# Recognizing an acidic helix on a Brachyspira nucleotidyltransferase domain

A lone arginine stood among the glutamates of the binding site, on a helix preceded by a loop bearing an aspartate and two leucines. This surface belonged to a polymerase beta nucleotidyltransferase domain-containing protein from Brachyspira, and an 86-residue minibinder faced it with its second and third helices.

Target sequence: MLDEKIKEGIKNICSSYENIEHVILFGSRAMDREKYNSDIDLAVIGKFDLLFCERLKEELSELPTLLKFDVISYNDIENQELINDIKNHGKIIYKK

Starting binder: SPQVEEQLRQARELIRQNEAFARELEAMGTPKAAKIAHAVERMIRVIRVLERLLEEGGEKLDPEEVRKLIRQAREELAQRKEAAAQ

Backbone model:
């Protein structure tokens, strides 16, 4: 799962954006199978331009952690296995 | 596509402009300039993503959305240059 200070940092950054509806943690950390150095995988729900996820990823990289963020737009996912993984195992960590 | 080629040229020009500005900021050596340089370096990485998208399939992108993103990047560079001058 996530350290509470890191989770709070994610929420604070995301709350500054009116176009984010939800943020979903997925991947190994959502399934409690992470290693200490596993990435933080986030799916964002909302309406975004081409560069939004990269901008958000860059902002999140300023949080006090050595872990890397992966940020994807849920509505742009084409891989059905990934969509199913997020639906079945994803954990909502932010709601607008 | 001539439109995609022009947009790619503009993205590359923005990268060069931001890189040159970052070098100017680093030469200043003040904490304010360093903070702005950090933001400029993040912008360079973001624009490189746009460059890659245009190279890989720019004709599939909405040209008006690309134009808006380029305009926004230009405005951000101008605002950061103004901030550094104060």

All structures and binding outcomes described here came from computation, and none was measured. Each mutant was made from the running best, initially the starting binder, and its edits were kept only if it ranked higher. Edited positions always refer to the binder.

## The charged helix and the leucine loop

The first mutant combined R to I at position 42 with E to M at position 65. Binder R42 had rested against target E58 and formed a salt bridge with target E62, while binder E65 had touched target D49 and L50, hydrogen bonding to that leucine's backbone. With these edits, the binder was predicted to bind worse. No reliable bound structure emerged. Removing polar partners from a largely charged site probably hurt, though neither edit could be singled out.

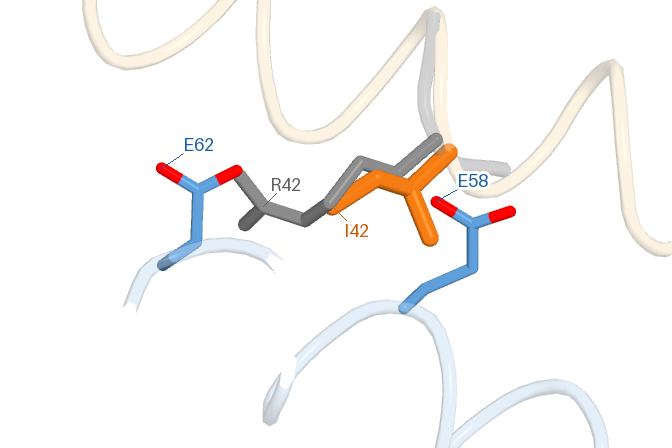
R to I at position 42, laid onto the earlier pose near target E58 and E62, with the old side chain gray, the new one orange and target residues blue. The close-ups each come from a single predicted structure, whose polar contacts are dashed; only those that persist from model to model count as bonds in the text.

E to S at position 76 replaced a glutamate that had formed a salt bridge with the site's arginine, target R55. The edit was computed to be unfavorable, and the binder's placement became uncertain. Serine, short and neutral, presumably left the arginine without a countercharge from the binder.

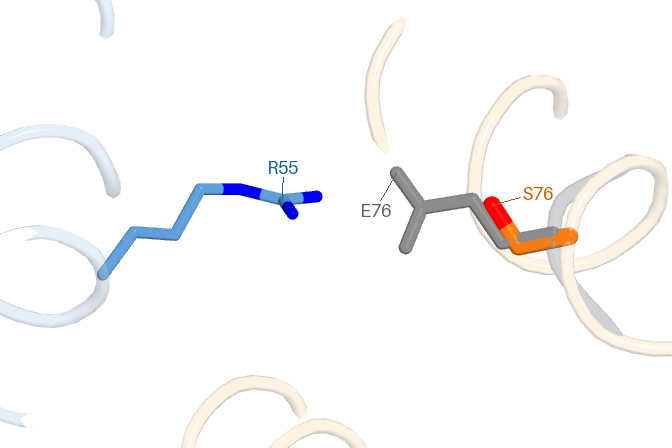
E to S at position 76, laid onto the earlier pose beside target R55.

The next mutant paired R to H at position 45 with V to M at position 46. Binder R45 had made a salt bridge with target E58, and binder V46 had nestled against target L51, E54 and R55. Predicted binding strength shrank, and no new contacts could be trusted. The shorter, mostly neutral histidine may have lost the bridge, or methionine may have crowded the valine's space.

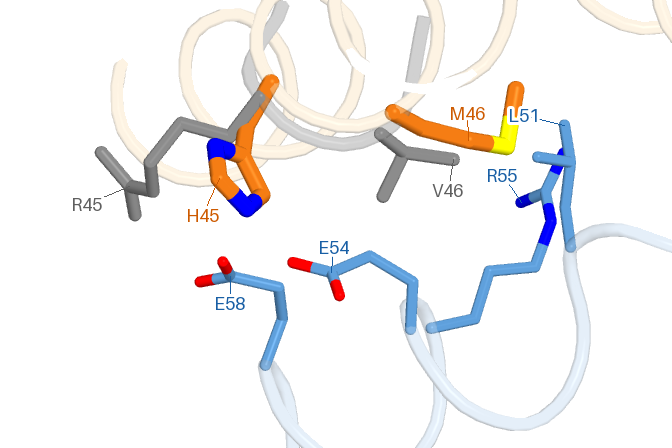
R to H at position 45 and V to M at position 46, overlaid on the earlier pose with target L51, E54, R55 and E58.

H to N at position 38 changed a residue that had leaned on target E62 and hydrogen bonded to it. The modelled binder ended up binding worse, with no settled placement. Asparagine can also donate a hydrogen bond, so its shorter reach or smaller surface may have mattered.

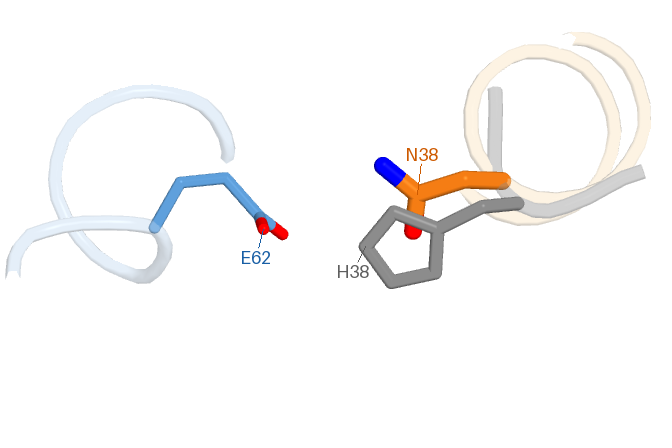
H to N at position 38, overlaid on the earlier pose with target E62.

L to K at position 69 altered a leucine that had lain across target D49, L50 and L51. The prediction was unfavorable and gave no dependable complex. Any attraction between lysine and the aspartate apparently failed to repay the loss of hydrophobic cover for the target's leucines.

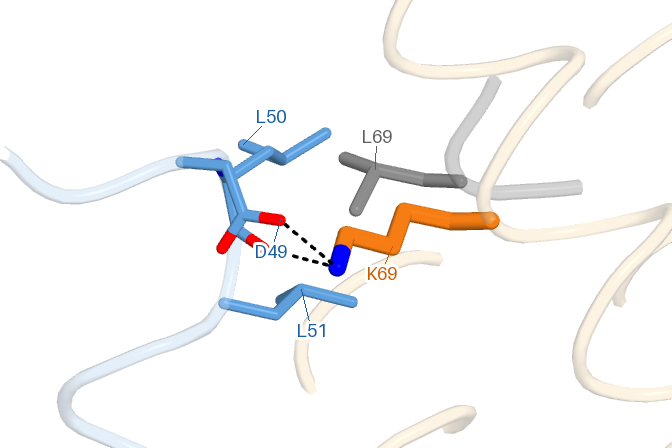
L to K at position 69, with target D49, L50 and L51.

Another mutant joined V to Q at position 46 with E to W at position 65. The valine had sat against target L51, E54 and R55, and the glutamate against target D49 and L50. Computed affinity fell, and the bound arrangement was unresolved. Both replacements were larger than the originals, and either could have disturbed the fit.

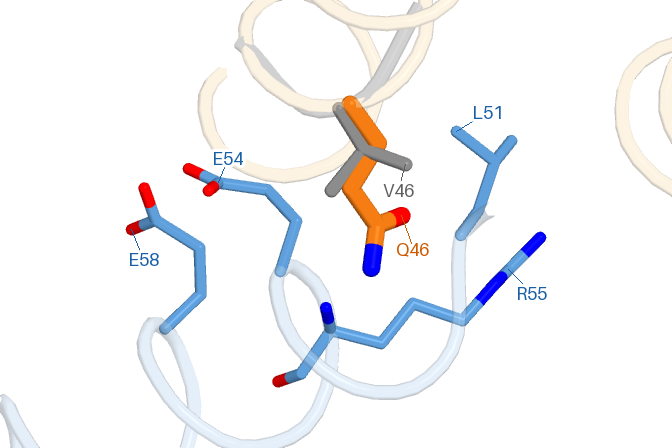
V to Q at position 46, laid onto the earlier pose with target L51, E54, R55 and E58.

E to W at position 65 was then made alone, replacing the hydrogen-bond partner of the target L50 backbone. This binder was also expected to bind worse and could not be placed reliably. Tryptophan was thus enough to do harm, perhaps because its bulky ring fitted poorly against the loop.

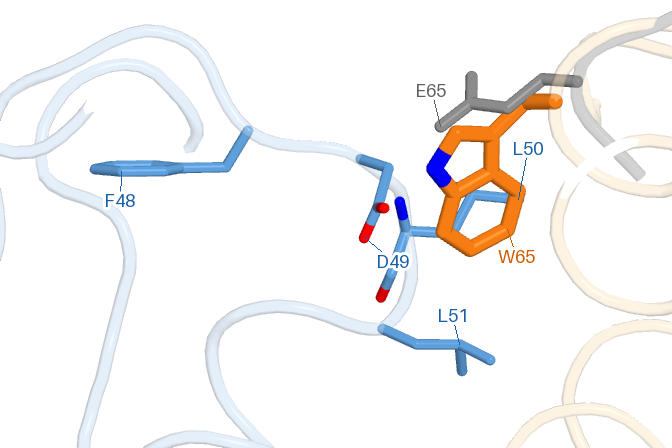
E to W at position 65, laid onto the earlier pose with target F48, D49, L50 and L51.

V to N at position 46, also made alone, changed the residue touching target L51, E54 and R55. The modelled effect was unfavorable, with no clear bound geometry. A polar amide was probably a poor match for a patch formed by a leucine and the hydrocarbon stems of charged side chains.

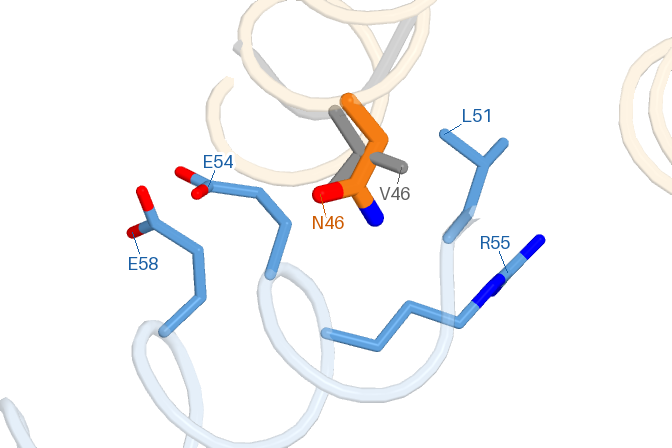
V to N at position 46, overlaid on the earlier pose with target L51, E54, R55 and E58.

V to M at position 46 next accompanied E to M at position 65, changing the contacts with that same patch and with target D49 and L50. Predicted binding weakened, and the new contacts remained unknown. Hydrophobicity alone seemed insufficient, although neither methionine was ever tested by itself.

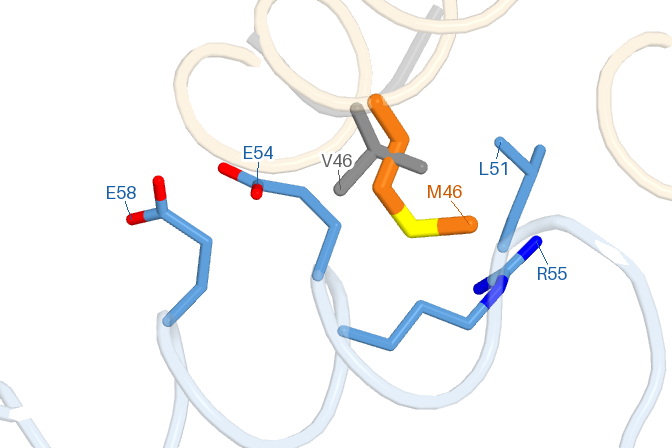
V to M at position 46, laid onto the earlier pose with target L51, E54, R55 and E58.

R to K at position 42 came with Q to K at position 72. The arginine had engaged target E58 and E62, whereas the glutamine had only grazed target D49. The binder ended up with poorer predicted binding and no trustworthy placement. Lysine kept the charge at position 42 but may have lacked arginine's reach and broad hydrogen-bonding head; the other edit could also have been responsible.

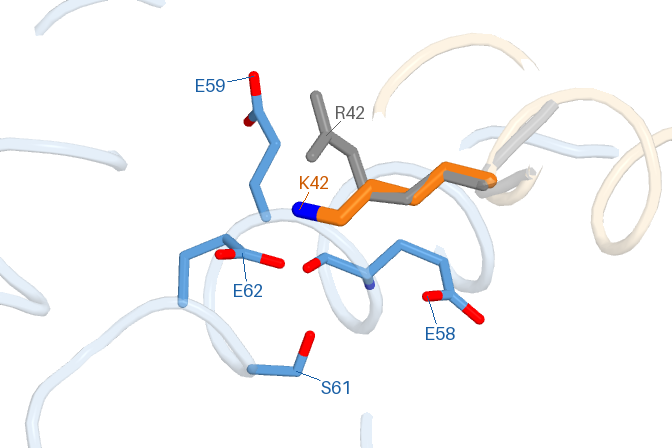
R to K at position 42, overlaid on the earlier pose with target E58, E59, S61 and E62.

## Along the binder's second helix

L to K at position 53 replaced a leucine that had scarcely reached target L50. The edit was predicted to be favorable, and this mutant became the running best. Binder K53 settled against target L50, while binder L61 lost its contact there. Lysine plausibly suited this edge because its stem could cover the leucine while its charge complemented an acidic surface.

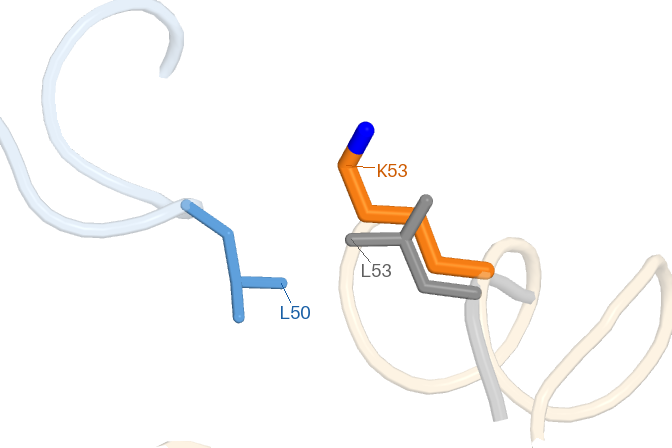
L to K at position 53, with target L50.

M to E at position 43 changed a methionine that had only brushed target R55. Computed binding strength grew, and the edit joined K53 in the running best. Binder E43 formed a salt bridge with target R55, and binder E76 gave up its own. The exchange suggested that position 43 was the better place from which to pair with the arginine.

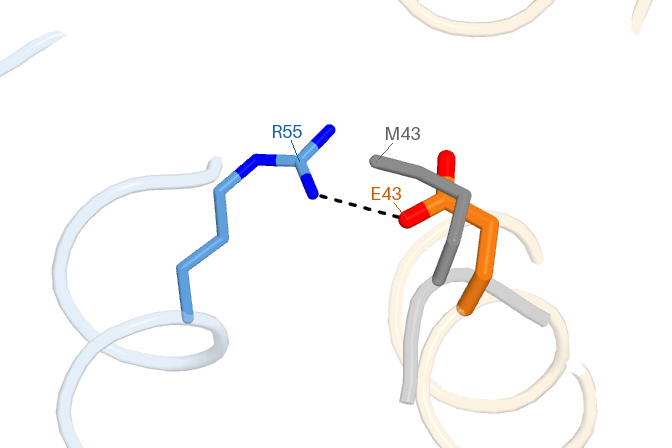
M to E at position 43, with target R55.

H to K at position 38 was combined with V to D at position 46. The histidine had hydrogen bonded to target E62, and the valine had still lain against target L51, E54 and R55. The binder was predicted to bind far worse, and no credible complex formed. Burying a carboxylate beside target L51 and E54 was a likely cost, though the lysine's share was unknown.

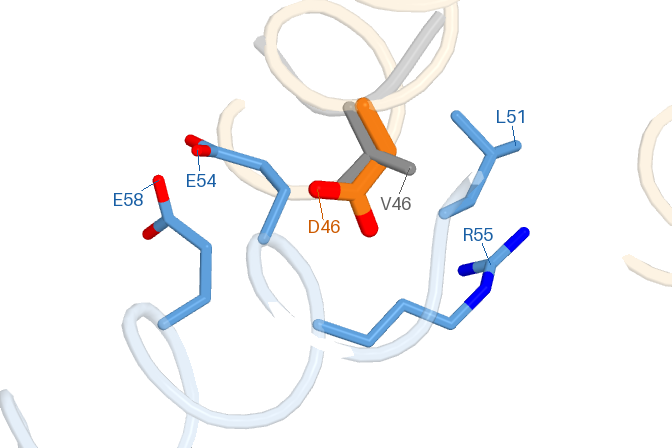
V to D at position 46, laid onto the earlier pose with target L51, E54, R55 and E58.

V to K at position 46 put the opposite charge against the same patch, with no accompanying edit. The computed effect was strongly unfavorable, leaving the binder's position undefined. Together with the other replacements, this suggested a snug, nonpolar space that suited valine despite the nearby glutamates.

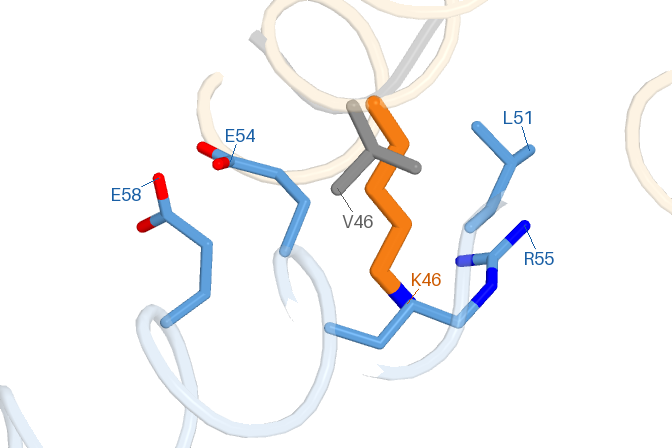
V to K at position 46, overlaid on the earlier pose with target L51, E54, R55 and E58.

## The ends and middle of the site

H to R at position 38 was paired with L to F at position 69. The histidine had hydrogen bonded to target E62, and the leucine had covered target D49, L50 and L51. The modelled binder ended up binding better, and both edits entered the running best. Binder R38 only skimmed target E62, while binder F69 lay against target L51 and R55. Nearby, binder K53 moved from target L50 to L51, binder K68 gained a salt bridge with target D49, and binder E65 lost its contact with that aspartate and its backbone hydrogen bond. The broad ring may have reseated the binder on the loop, and the arginine may have added general electrostatic attraction, but their contributions were not separated.

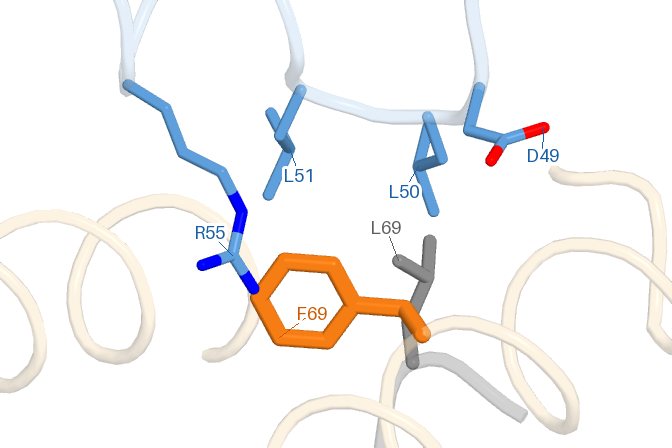
L to F at position 69, with target D49, L50, L51 and R55.

R to N at position 42 and E to D at position 43 shortened neighboring side chains. Binder R42 had spanned target E58, E59 and E62, forming a salt bridge with the last, and binder E43 had paired with target R55. The prediction was strongly unfavorable and yielded no firm structure. Asparagine removed a charge, and aspartate may have held its own too far from the target's arginine.

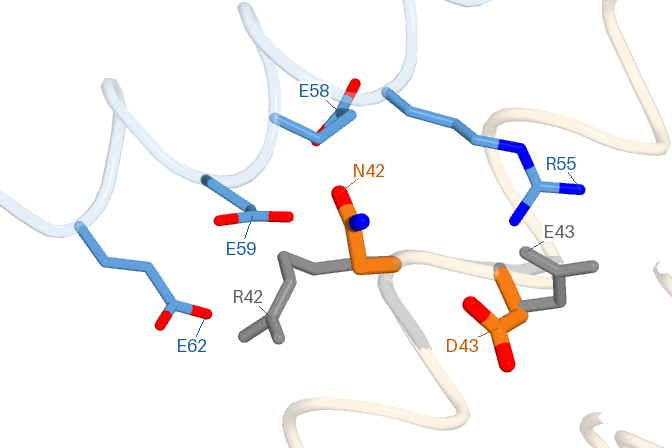
R to N at position 42 and E to D at position 43, laid onto the earlier pose with target R55, E58, E59 and E62.

R to N at position 42 was also tried with R to K at position 38, replacing both the arginine bridged to target E62 and the one skimming it. Expected binding strength dropped sharply. Binder K38 kept a marginal contact with target E62, but binder N42 reached only target E58. The lost salt bridge and packing at position 42 seemed the likelier cause, although that edit was not isolated.

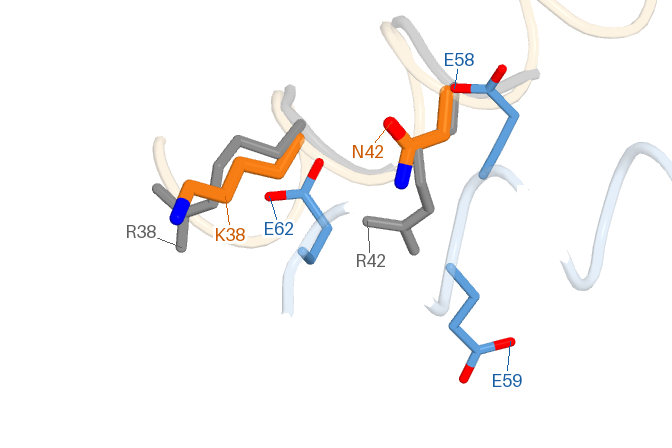
R to N at position 42 and R to K at position 38, with target E58, E59 and E62.

L to I at position 50 exchanged the binder leucine resting on target L51 for its isomer. The binder was computed to bind far worse, with no reliable contacts to explain so large an effect. Branching closer to the backbone may have spoiled the packing or strained the helix.

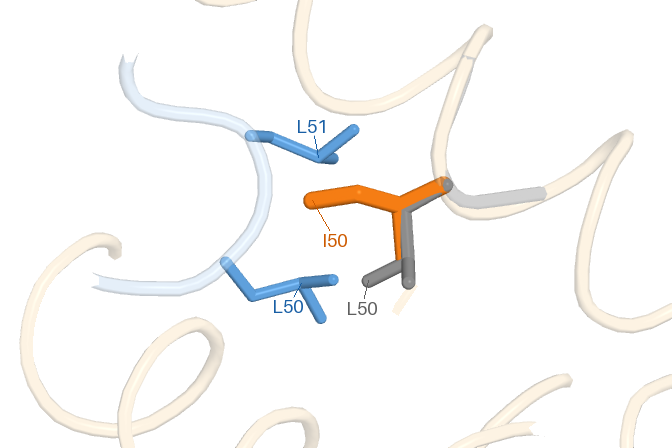
L to I at binder position 50, overlaid on the earlier pose with target L50 and L51.

Q to L at position 17 accompanied E to H at position 43. The glutamine, on the first helix, had made no lasting target contact, while the glutamate had paired with target R55. The combination was predicted to be unfavorable. Neither new residue held a steady contact; binder E76 regained its bridge to target R55, and binder F69 lost touch with that arginine. This again suggested that position 76 was the poorer place for the countercharge, though an indirect effect of position 17 remained possible.

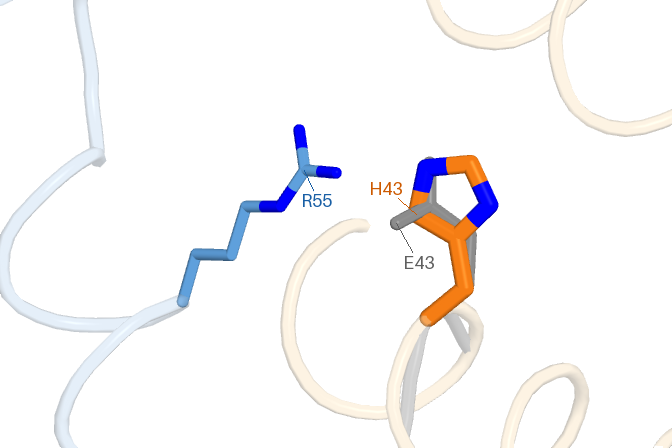
E to H at position 43, with target R55.

## The whole interface

The best design overall carried H to R at position 38, M to E at position 43, L to K at position 53 and L to F at position 69. Its predicted binding was far better than that of the starting binder, and its interface was modelled with confidence.

Final binder: SPQVEEQLRQARELIRQNEAFARELEAMGTPKAAKIARAVEREIRVIRVLERKLEEGGEKLDPEEVRKFIRQAREELAQRKEAAAQ

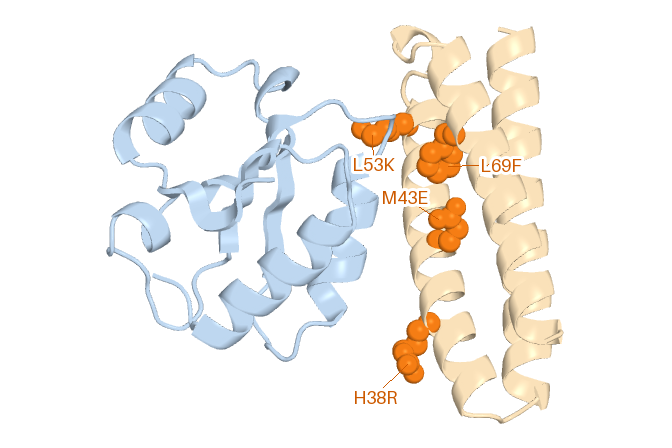
The final complex, with the target pale blue, the binder pale orange and the side chains that differ from the start as orange spheres.

The predictions favored a closely fitted nonpolar center around target L51, made of a compact valine at binder position 46, leucine at 50 and phenylalanine at 69, with valine at 49 against target E54 and a lysine stem at 53. Around it they favored long side chains of complementary charge: arginines at binder positions 42 and 45 for target E62 and E58, glutamate at 43 for target R55, and lysine at 68 for target D49.

They disfavored polar or charged residues at position 46, isoleucine at 50, tryptophan at 65 and lysine at 69, along with mutants that shortened the charged side chains at 42, 43 or 45 or left target R55 without an acidic partner.